Client: The target is a DUF6968 domain-containing protein from Dyella, possibly a single domain of it: MIPMNPDQIDVVIARRTFQVKGGREAELIIGAPQPFTDGDYFRPFQVTGLGDARVYYAGGVDAYQALILALKKITIHLLTLPEVVNGEVQWLDGSEPNLGLLASP

The starting nanobody is: EVQLVESGGGLVQPGGSLRLSCAASGRTSSIQYMGWFRQAPGQEREFVALIDVSDGFTDYSDSAKGRFTISRDNAKNTVYLQMNSLKPEDTGVYFCAAHVYSYRLNYYWGQGTQVTVSS

Co-folded model of the target and the binder:
């Protein structure tokens, strides 16, 4: 069983830094997939500098599905943070729509 | 652009249920997510639930998980929020939200529907 809400991600595979109003920064951190005892995989992610900074997980039947579901969950997680809803967060000075997150127009 | 019309709010006792509806019209082809936020007086608007209109992927706030269910009518641009086991802290104005892929405006909002949970 994976621990609920550990302090940080041990093996980081990707990072993205966002600019927050007032000269602040936030960071998305995506970790390596973790196999679980039932054969499923869990992919951890964390956003620091905004929200509660907890480590969240997305599960899947293999590491590929866990990655895809993590990207979907990350997108909703970020887009629903109060600072993002209020337009206070940018990536690359706003040069990309939707903070450069996964989209399906 | 995108217009959202909510319905289904009301007064309900603790432990009760309500079902909210939101119909989208206008330029709905660019909508990526639909769902619900809520706002109590003096508070910031708070995420409740979203659904990806393309594949039905859903996510919920911690306070909604296990009690609320978001769903979508695939034949219509309409989403629903089934709210069960309501508590006084669920009281607030519930706004339908549509997130669109854009540089300038990421959310469209409805006018809100009042939900009051009181004995």
């Amino acid at each position: 069983m994976i621990p609920m809400n550990p302090d940080q991600i041990d093996v980081v595979i990707a990072r993205r830094t966002f600019q927050v109003k007032g000269g602040r920064e936030a960071e998305l951190i995506i970790g390596a997939p973790q196999p679980f005892t039932d054969g499923d995989y869990f992919r951890p992610f964390q956003v620091t500098g905004l929200g509660d900074a907890r480590v969240y997980y997305a599960g899947g039947v293999d590491a590929y599905q866990a990655l895809i579901l993590a990207l979907k969950k990350i997108t909703i997680h970020l887009l629903t943070l109060p600072e993002v809803v209020n337009g206070e967060v940018q990536w690359l000075d706003g040069s990309e729509p939707n903070l450069g997150l996964l989209a399906s127009p | 652009e995108v217009q959202l019309v909510e319905s289904g709010g009301g007064l309900v006792q603790p432990g009760g249920s309500l079902r909210l509806s939101c119909a989208a019209s206008g330029r709905t082809s660019s909508i990526q997510y639909m769902g619900w936020f809520r706002q109590a007086p003096g508070q910031e608007r708070e995420f409740v639930a979203l659904i990806d209109v393309s594949d039905g992927f859903t996510d919920y706030s911690d306070s909604a998980k296990g009690r609320f269910t978001i769903s979508r009518d695939n034949a219509k641009n309409t989403v629903y929020l089934q709210m069960n086991s309501l508590k006084p802290e669920d009281t607030g104005v519930y706004f339908c939200a549509a997130h669109v892929y854009s540089y300038r405006l990421n959310y469209y909002w409805g006018q809100g529907t009042q939900v009051t949970v009181s004995s």

How does it sit?

Consultant: Every structure and binding effect here comes from computation, not measurement. Numbering runs sequentially along each chain, without an antibody scheme.

The binder's Tyr33, Leu50 and Phe57 lie along a target helix bearing Leu69, Thr75, Ile76, Leu79 and Thr80, while its Asp55 and Asp59 form salt bridges to that helix's Lys72 and Lys73. Framework aromatics cover the target's Thr80 and Val85. In CDR3, Tyr107 hydrogen-bonds to the target's Leu79 backbone, and Tyr101 and Tyr103 rest on a target loop around Pro97.

Client: What does Y33F do?

Consultant: The modelled interaction gets weaker. Phe33 in CDR1 lies against the target's Thr75, Ile76 and Leu79 just as tyrosine does. The missing hydroxyl seems to matter, though the contacts don't show why.

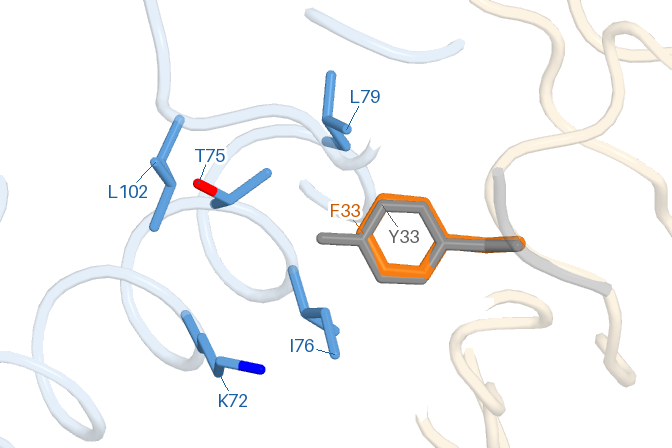
Y33F near the target's Thr75, Ile76 and Leu79, with the old side chain gray, the new one orange and target residues blue. Here and below, any dashes link polar atoms that lie close in one sampled model; a bond that most other predictions lack is treated as absent in the text.

Client: And Y33K with V100T?

Consultant: That candidate is a far poorer predicted binder, with no reliable placement on the target. Val100 in CDR3 only grazes the target's Asn98 in the parent. Putting a charge where Tyr33 meets a largely nonpolar patch is the likelier problem, but the edits aren't separated.

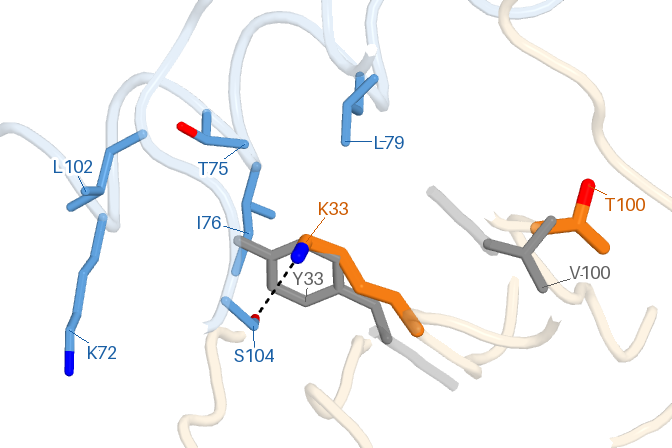
Y33K and V100T, with the target's Thr75, Ile76, Leu79 and Ser104.

Client: How about Y107I?

Consultant: It is far inferior by the score, and the model cannot place it confidently. Tyr107 bonds to the target's Leu79 backbone and leans on Val85. Isoleucine's side chain cannot make that hydrogen bond, which may be part of the cost.

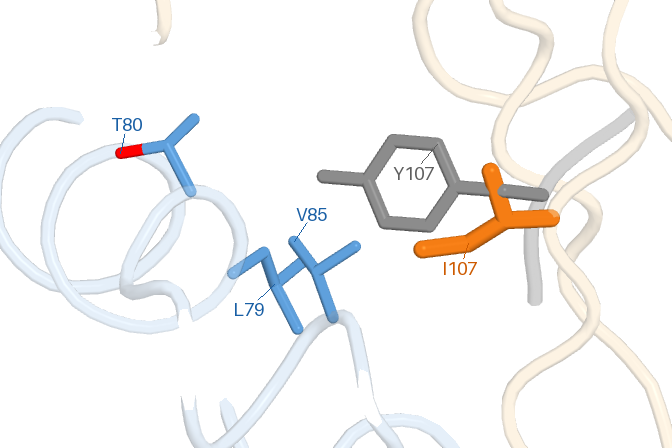
Y107I beside the target's Leu79, Thr80 and Val85.

Client: What happens with H99F?

Consultant: It is expected to be a weaker binder. His99 in CDR3 sits against the target's Leu79, whereas phenylalanine only skims Leu79 and Thr80. The binder's Asp52 gains a salt bridge to Lys72, but its Gln32 loses a hydrogen bond to Asn98, and Tyr33 and Leu50 lose some helix contact. This ring apparently unsettles its neighbours.

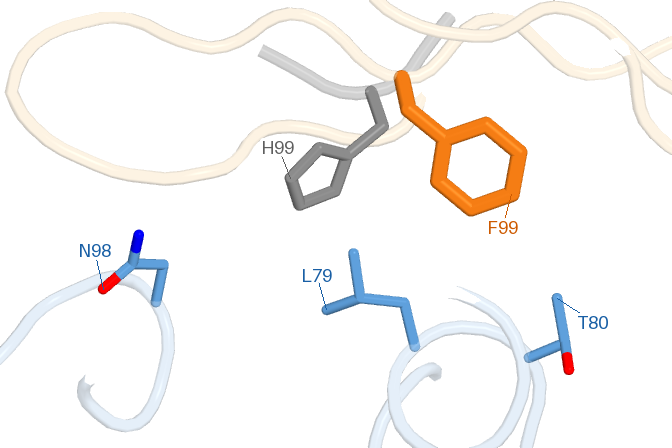
H99F with the target's Leu79, Thr80 and Asn98.

Client: What of L50N and V100R together?

Consultant: The candidate is much less likely to bind, by the model, and its pose is uncertain. Leu50 in CDR2 covers the target's Ile76 and Thr80, a surface that probably suits polar asparagine poorly. The bulky, charged Arg100 could also contribute.

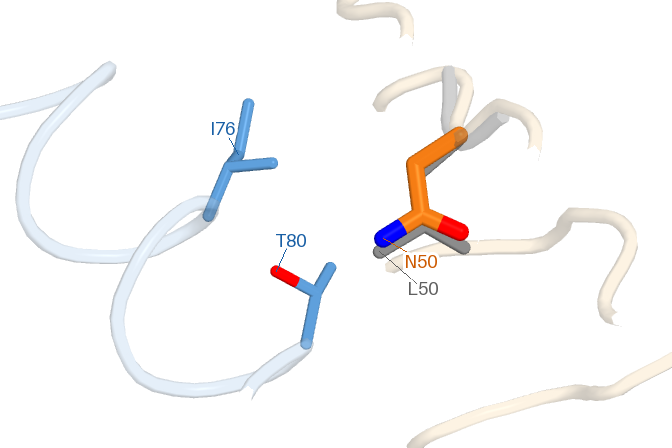
L50N by the target's Ile76 and Thr80.

Client: And F57W plus Y103F?

Consultant: The modelled interaction gets much weaker, with no dependable pose. In the parent, Phe57 of CDR2 nestles among the target's Leu69, Lys72, Lys73 and Ile76, and Tyr103 lies along its Ser95, Glu96 and Pro97. Tryptophan may be too large, or the hydroxyl at 103 may be missed.

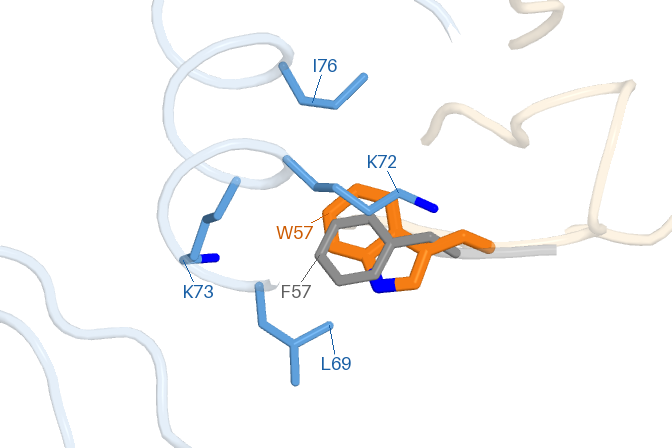
F57W among the target's Leu69, Lys72, Lys73 and Ile76.

Client: How do D55E and Y103R fare?

Consultant: They give a poorer predicted binder. Glu55 keeps the salt bridge to the target's Lys72, but Arg103 merely brushes the loop that tyrosine lies along. The binder's Leu50 also parts from Thr80, and Phe57 from Leu69. Looser packing is a plausible cause, though either edit could produce it.

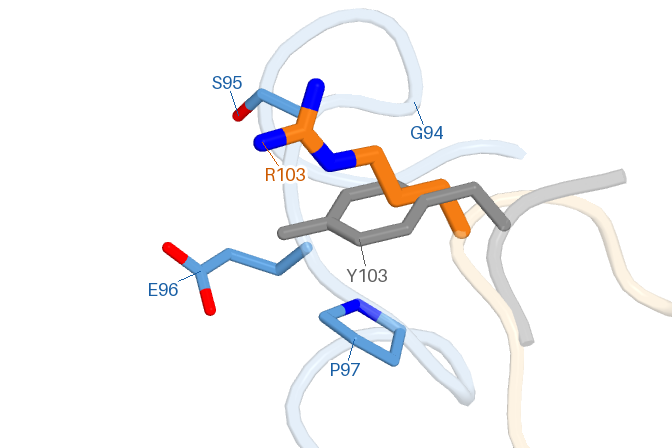
Y103R by the target's Gly94, Ser95, Glu96 and Pro97.

Client: What about F57N alone?

Consultant: It is inferior by the score. Asparagine keeps the target's Ile76 but leaves Leu69, Lys72 and Lys73. The binder's Asp59 also loses its salt bridge, and Phe37 its contact with Thr80. Lysines have long hydrocarbon stems, which a phenyl ring probably covers better than a small amide can.

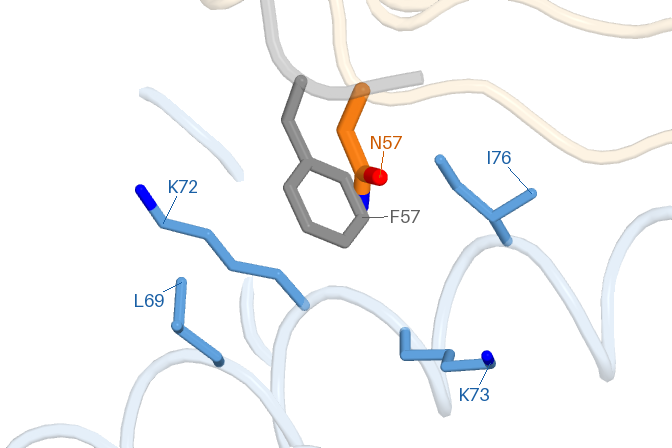
F57N with the target's Leu69, Lys72, Lys73 and Ile76.

Client: And Y33G with Y107H?

Consultant: Predicted binding is far weaker, and no trustworthy pose emerges. Glycine removes the ring lying on the target's Thr75, Ile76 and Leu79, while histidine may not reach the Leu79 backbone as Tyr107 does. Either could be responsible.

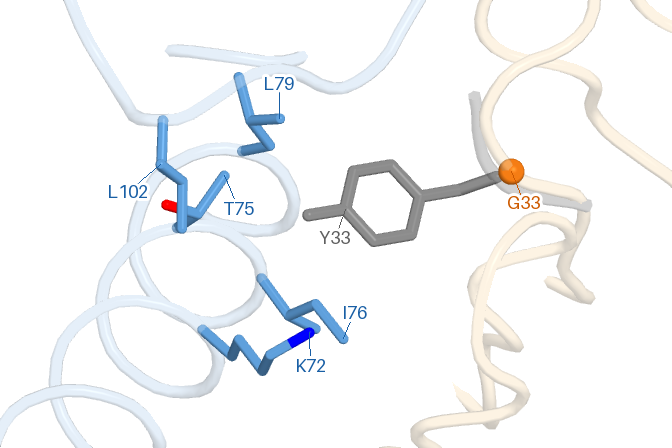
Y33G laid onto the parent's pose, near the target's Thr75, Ile76 and Leu79.

Client: What comes of F57G and Y107P?

Consultant: By the model, this candidate is far less likely to bind. Gly57 has no lasting contact, and Pro107 keeps the target's Val85 but not the backbone hydrogen bond. The binder shifts, its Leu50 leaving Ile76 and Thr80, which suggests the original rings help hold it in place.

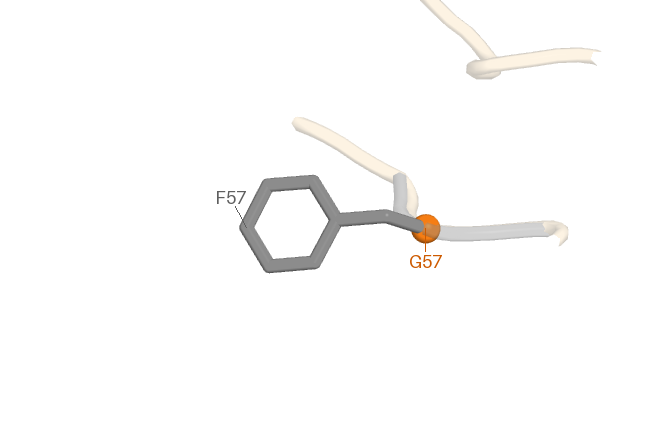
F57G, with the parent laid onto the new pose and no target residue near enough to draw.

Client: How about D55I with D59T?

Consultant: This is expected to be a much weaker binder, and its position is unresolved. Both CDR2 aspartates give way to neutral residues, removing the partners of the target's Lys72 and Lys73. Charge pairing probably matters, although this doesn't tell the two bridges apart.

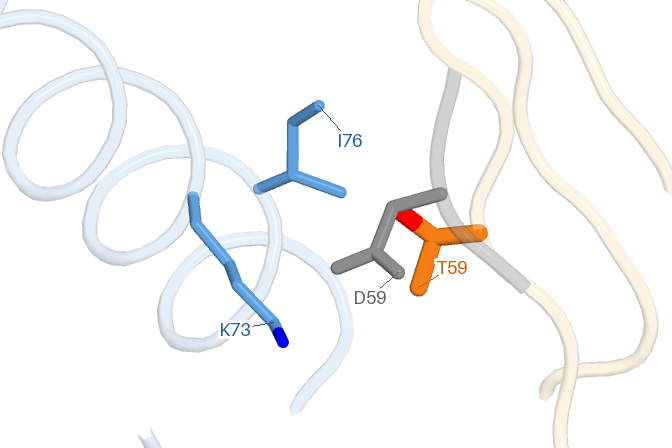
D59T beside the target's Lys73 and Ile76.

Client: What does T58A do?

Consultant: The modelled interaction gets stronger, so this candidate becomes the parent. Thr58 makes no consistent target contact, and alanine only just reaches the target's Ile76. That hardly explains the gain. Perhaps the smaller residue helps its neighbours Phe57 and Asp59 settle.

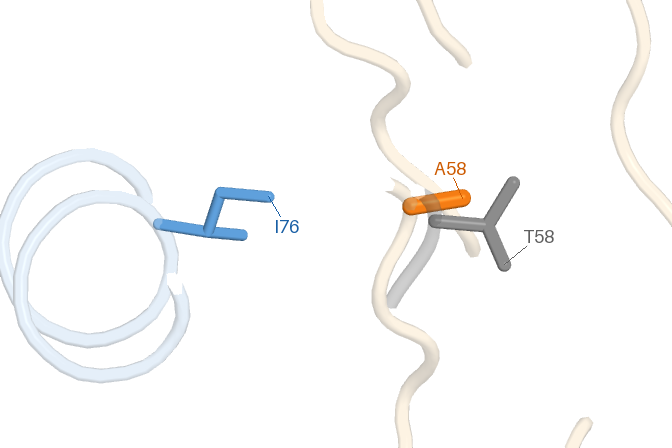
T58A near the target's Ile76.

Client: And Y107K on that parent?

Consultant: It is a far poorer predicted binder, without a credible pose. A flexible, charged chain replaces the ring that meets the target's Val85 and bonds to the Leu79 backbone. Lysine seems unable to fill both roles.

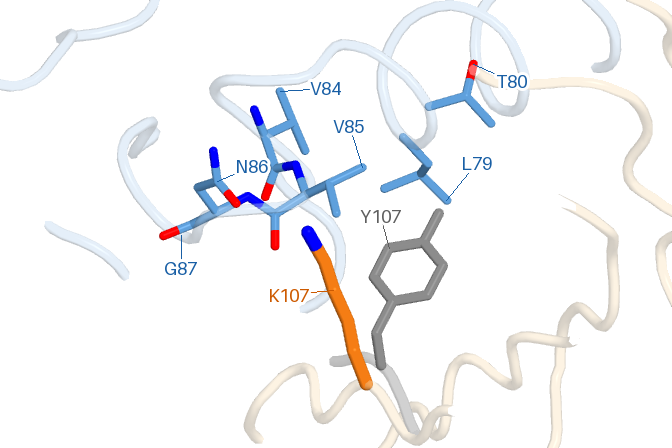
Y107K laid onto the parent's pose, by the target's Leu79, Thr80 and Val85.

Client: What about Y107V?

Consultant: Predicted binding weakens. Valine still rests on the target's Val85, but the hydrogen bond to Leu79 is gone, so nonpolar contact alone appears insufficient. The contacts don't explain why valine costs less than isoleucine, and their parents differ.

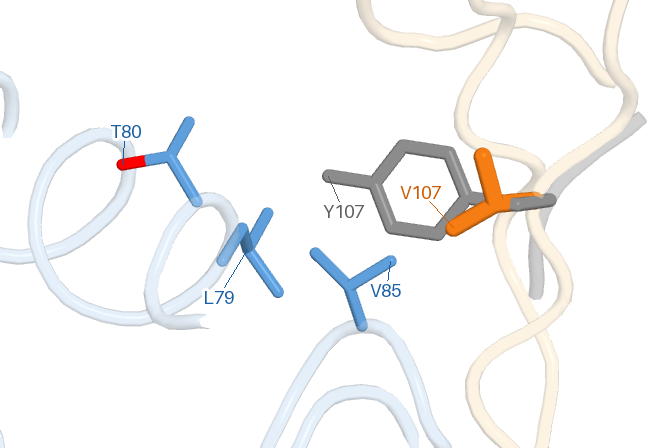
Y107V with the target's Leu79, Thr80 and Val85.

Client: How does S54H fare?

Consultant: It is about level by the score, and the parent stays. Ser54 in CDR2 hydrogen-bonds to the target's Ser104, while histidine leans against it instead. The binder's Asp59 also loses some packing on Lys73. The bond to Ser104 looks replaceable.

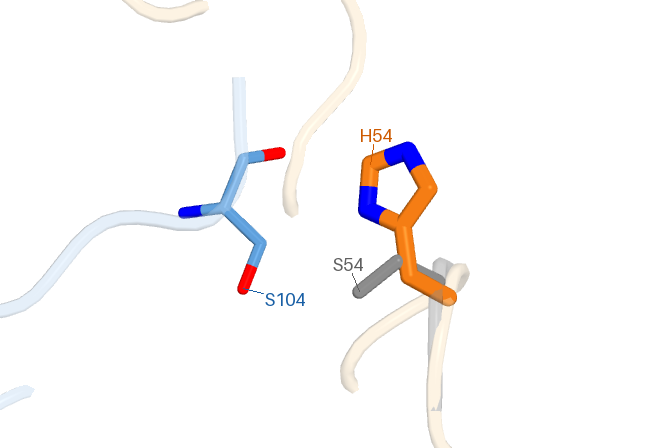
S54H next to the target's Ser104.

Client: And Q32S?

Consultant: The modelled interaction is essentially unchanged, so the edit isn't kept. Gln32 in CDR1 hydrogen-bonds to the target's Asn98, whereas the shorter serine only grazes Asn98 and Ser104. That bond seems to add little, perhaps because water serves as well.

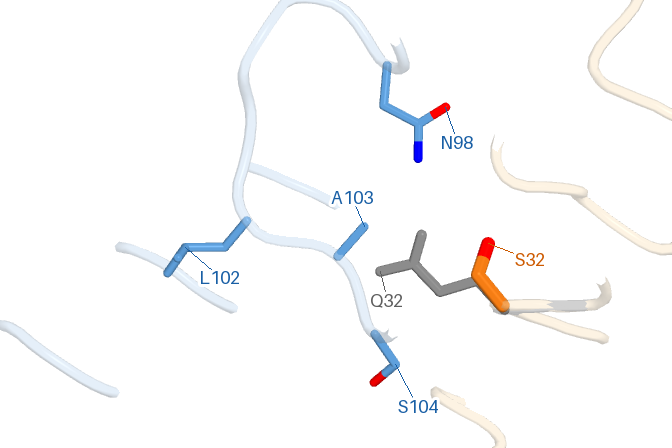
Q32S near the target's Asn98 and Ser104.

Client: What happens with D52S and H99Y?

Consultant: The candidate is a better predicted binder and becomes the parent. Tyr99 keeps histidine's contact with the target's Leu79 and extends to Asn98. Ser52 in CDR2 gives up aspartate's hydrogen bond to Ser104, and the binder's Gln32 loses its bond to Asn98.

A ring with a polar tip may suit a spot between leucine and asparagine, which would fit phenylalanine's poorer result. But neither edit is tested alone, so the credit belongs to the pair.

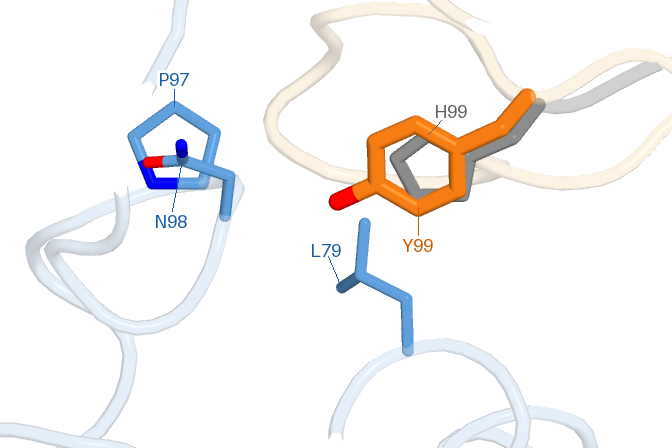
H99Y with the target's Leu79, Pro97 and Asn98.

Client: How about Y33A with F57Y?

Consultant: It is far inferior by the score. Ala33 loses hold of the target helix, and Tyr57 keeps Lys73 and Ile76 but leaves Leu69 and Lys72. The binder's Tyr99 and Tyr103 gain contacts with the target loop, apparently too little to offset the combined loss on the helix.

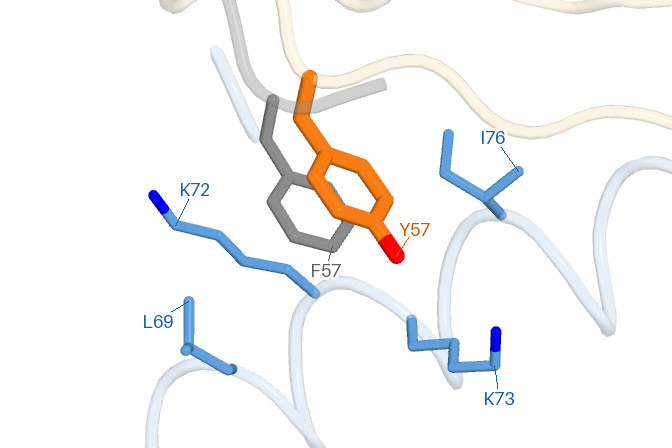
F57Y among the target's Leu69, Lys72, Lys73 and Ile76.

Client: And F57V with Y101M?

Consultant: The modelled interaction gets much weaker. Val57 keeps only the target's Lys72 and Ile76, and Met101 keeps Pro97 but not Asn98. The binder's Asp59 loses its salt bridge, and its Asp62 nears the target's like-charged Asp52. Though the binder's Gln32 and Leu50 regain contacts, the replacements seem to cover less than the rings do.

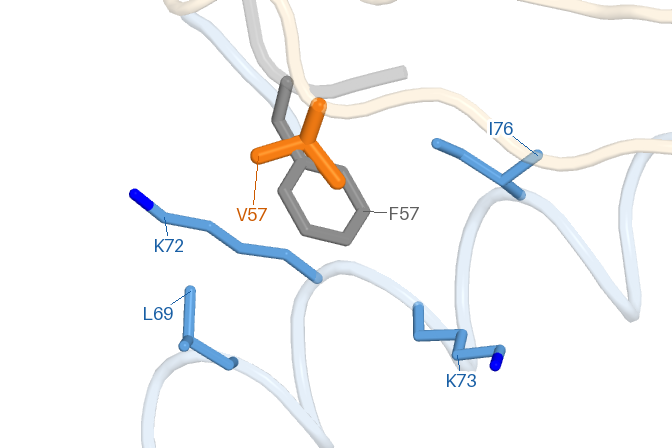
F57V beside the target's Leu69, Lys72, Lys73 and Ile76.

Client: Which design is best overall?

Consultant: The one carrying T58A, D52S and H99Y. It is a far better predicted binder than the starting design, with a confidently modelled interface: EVQLVESGGGLVQPGGSLRLSCAASGRTSSIQYMGWFRQAPGQEREFVALISVSDGFADYSDSAKGRFTISRDNAKNTVYLQMNSLKPEDTGVYFCAAYVYSYRLNYYWGQGTQVTVSS

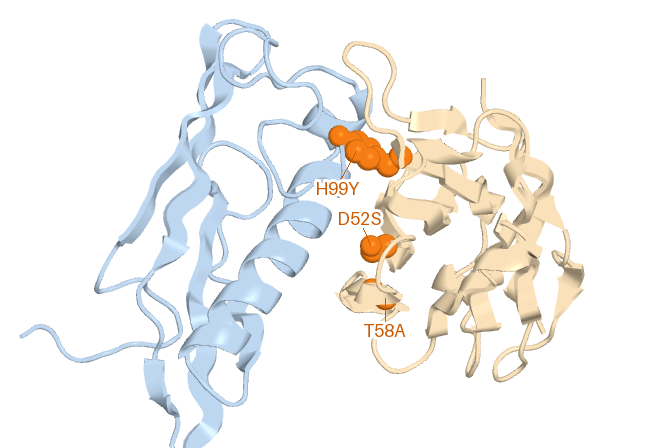
The final complex, with the target pale blue, the binder pale orange and side chains changed from the start as orange spheres.

Client: So what does this target want from a binder?

Consultant: The predictions favor aromatic cover of its helix: binder Tyr33 over Thr75, Ile76 and Leu79, Phe57 between Leu69, Ile76 and the lysine stems, and Tyr107 reaching both Val85 and the Leu79 backbone. Even the conservative Y33F costs something.

On evidence from paired edits, they also favor nonpolar Leu50, acids at 55 and 59 facing the target's Lys72 and Lys73, and tyrosines at 101 and 103 on the Pro97 loop. Alanine is preferred to threonine at binder position 58, and Tyr99 is favored alongside Ser52, while 32 and 54 tolerate the changes tried.

Avoid shrinking the key rings or replacing them with charged residues, neutralizing both acids, or using phenylalanine at 99.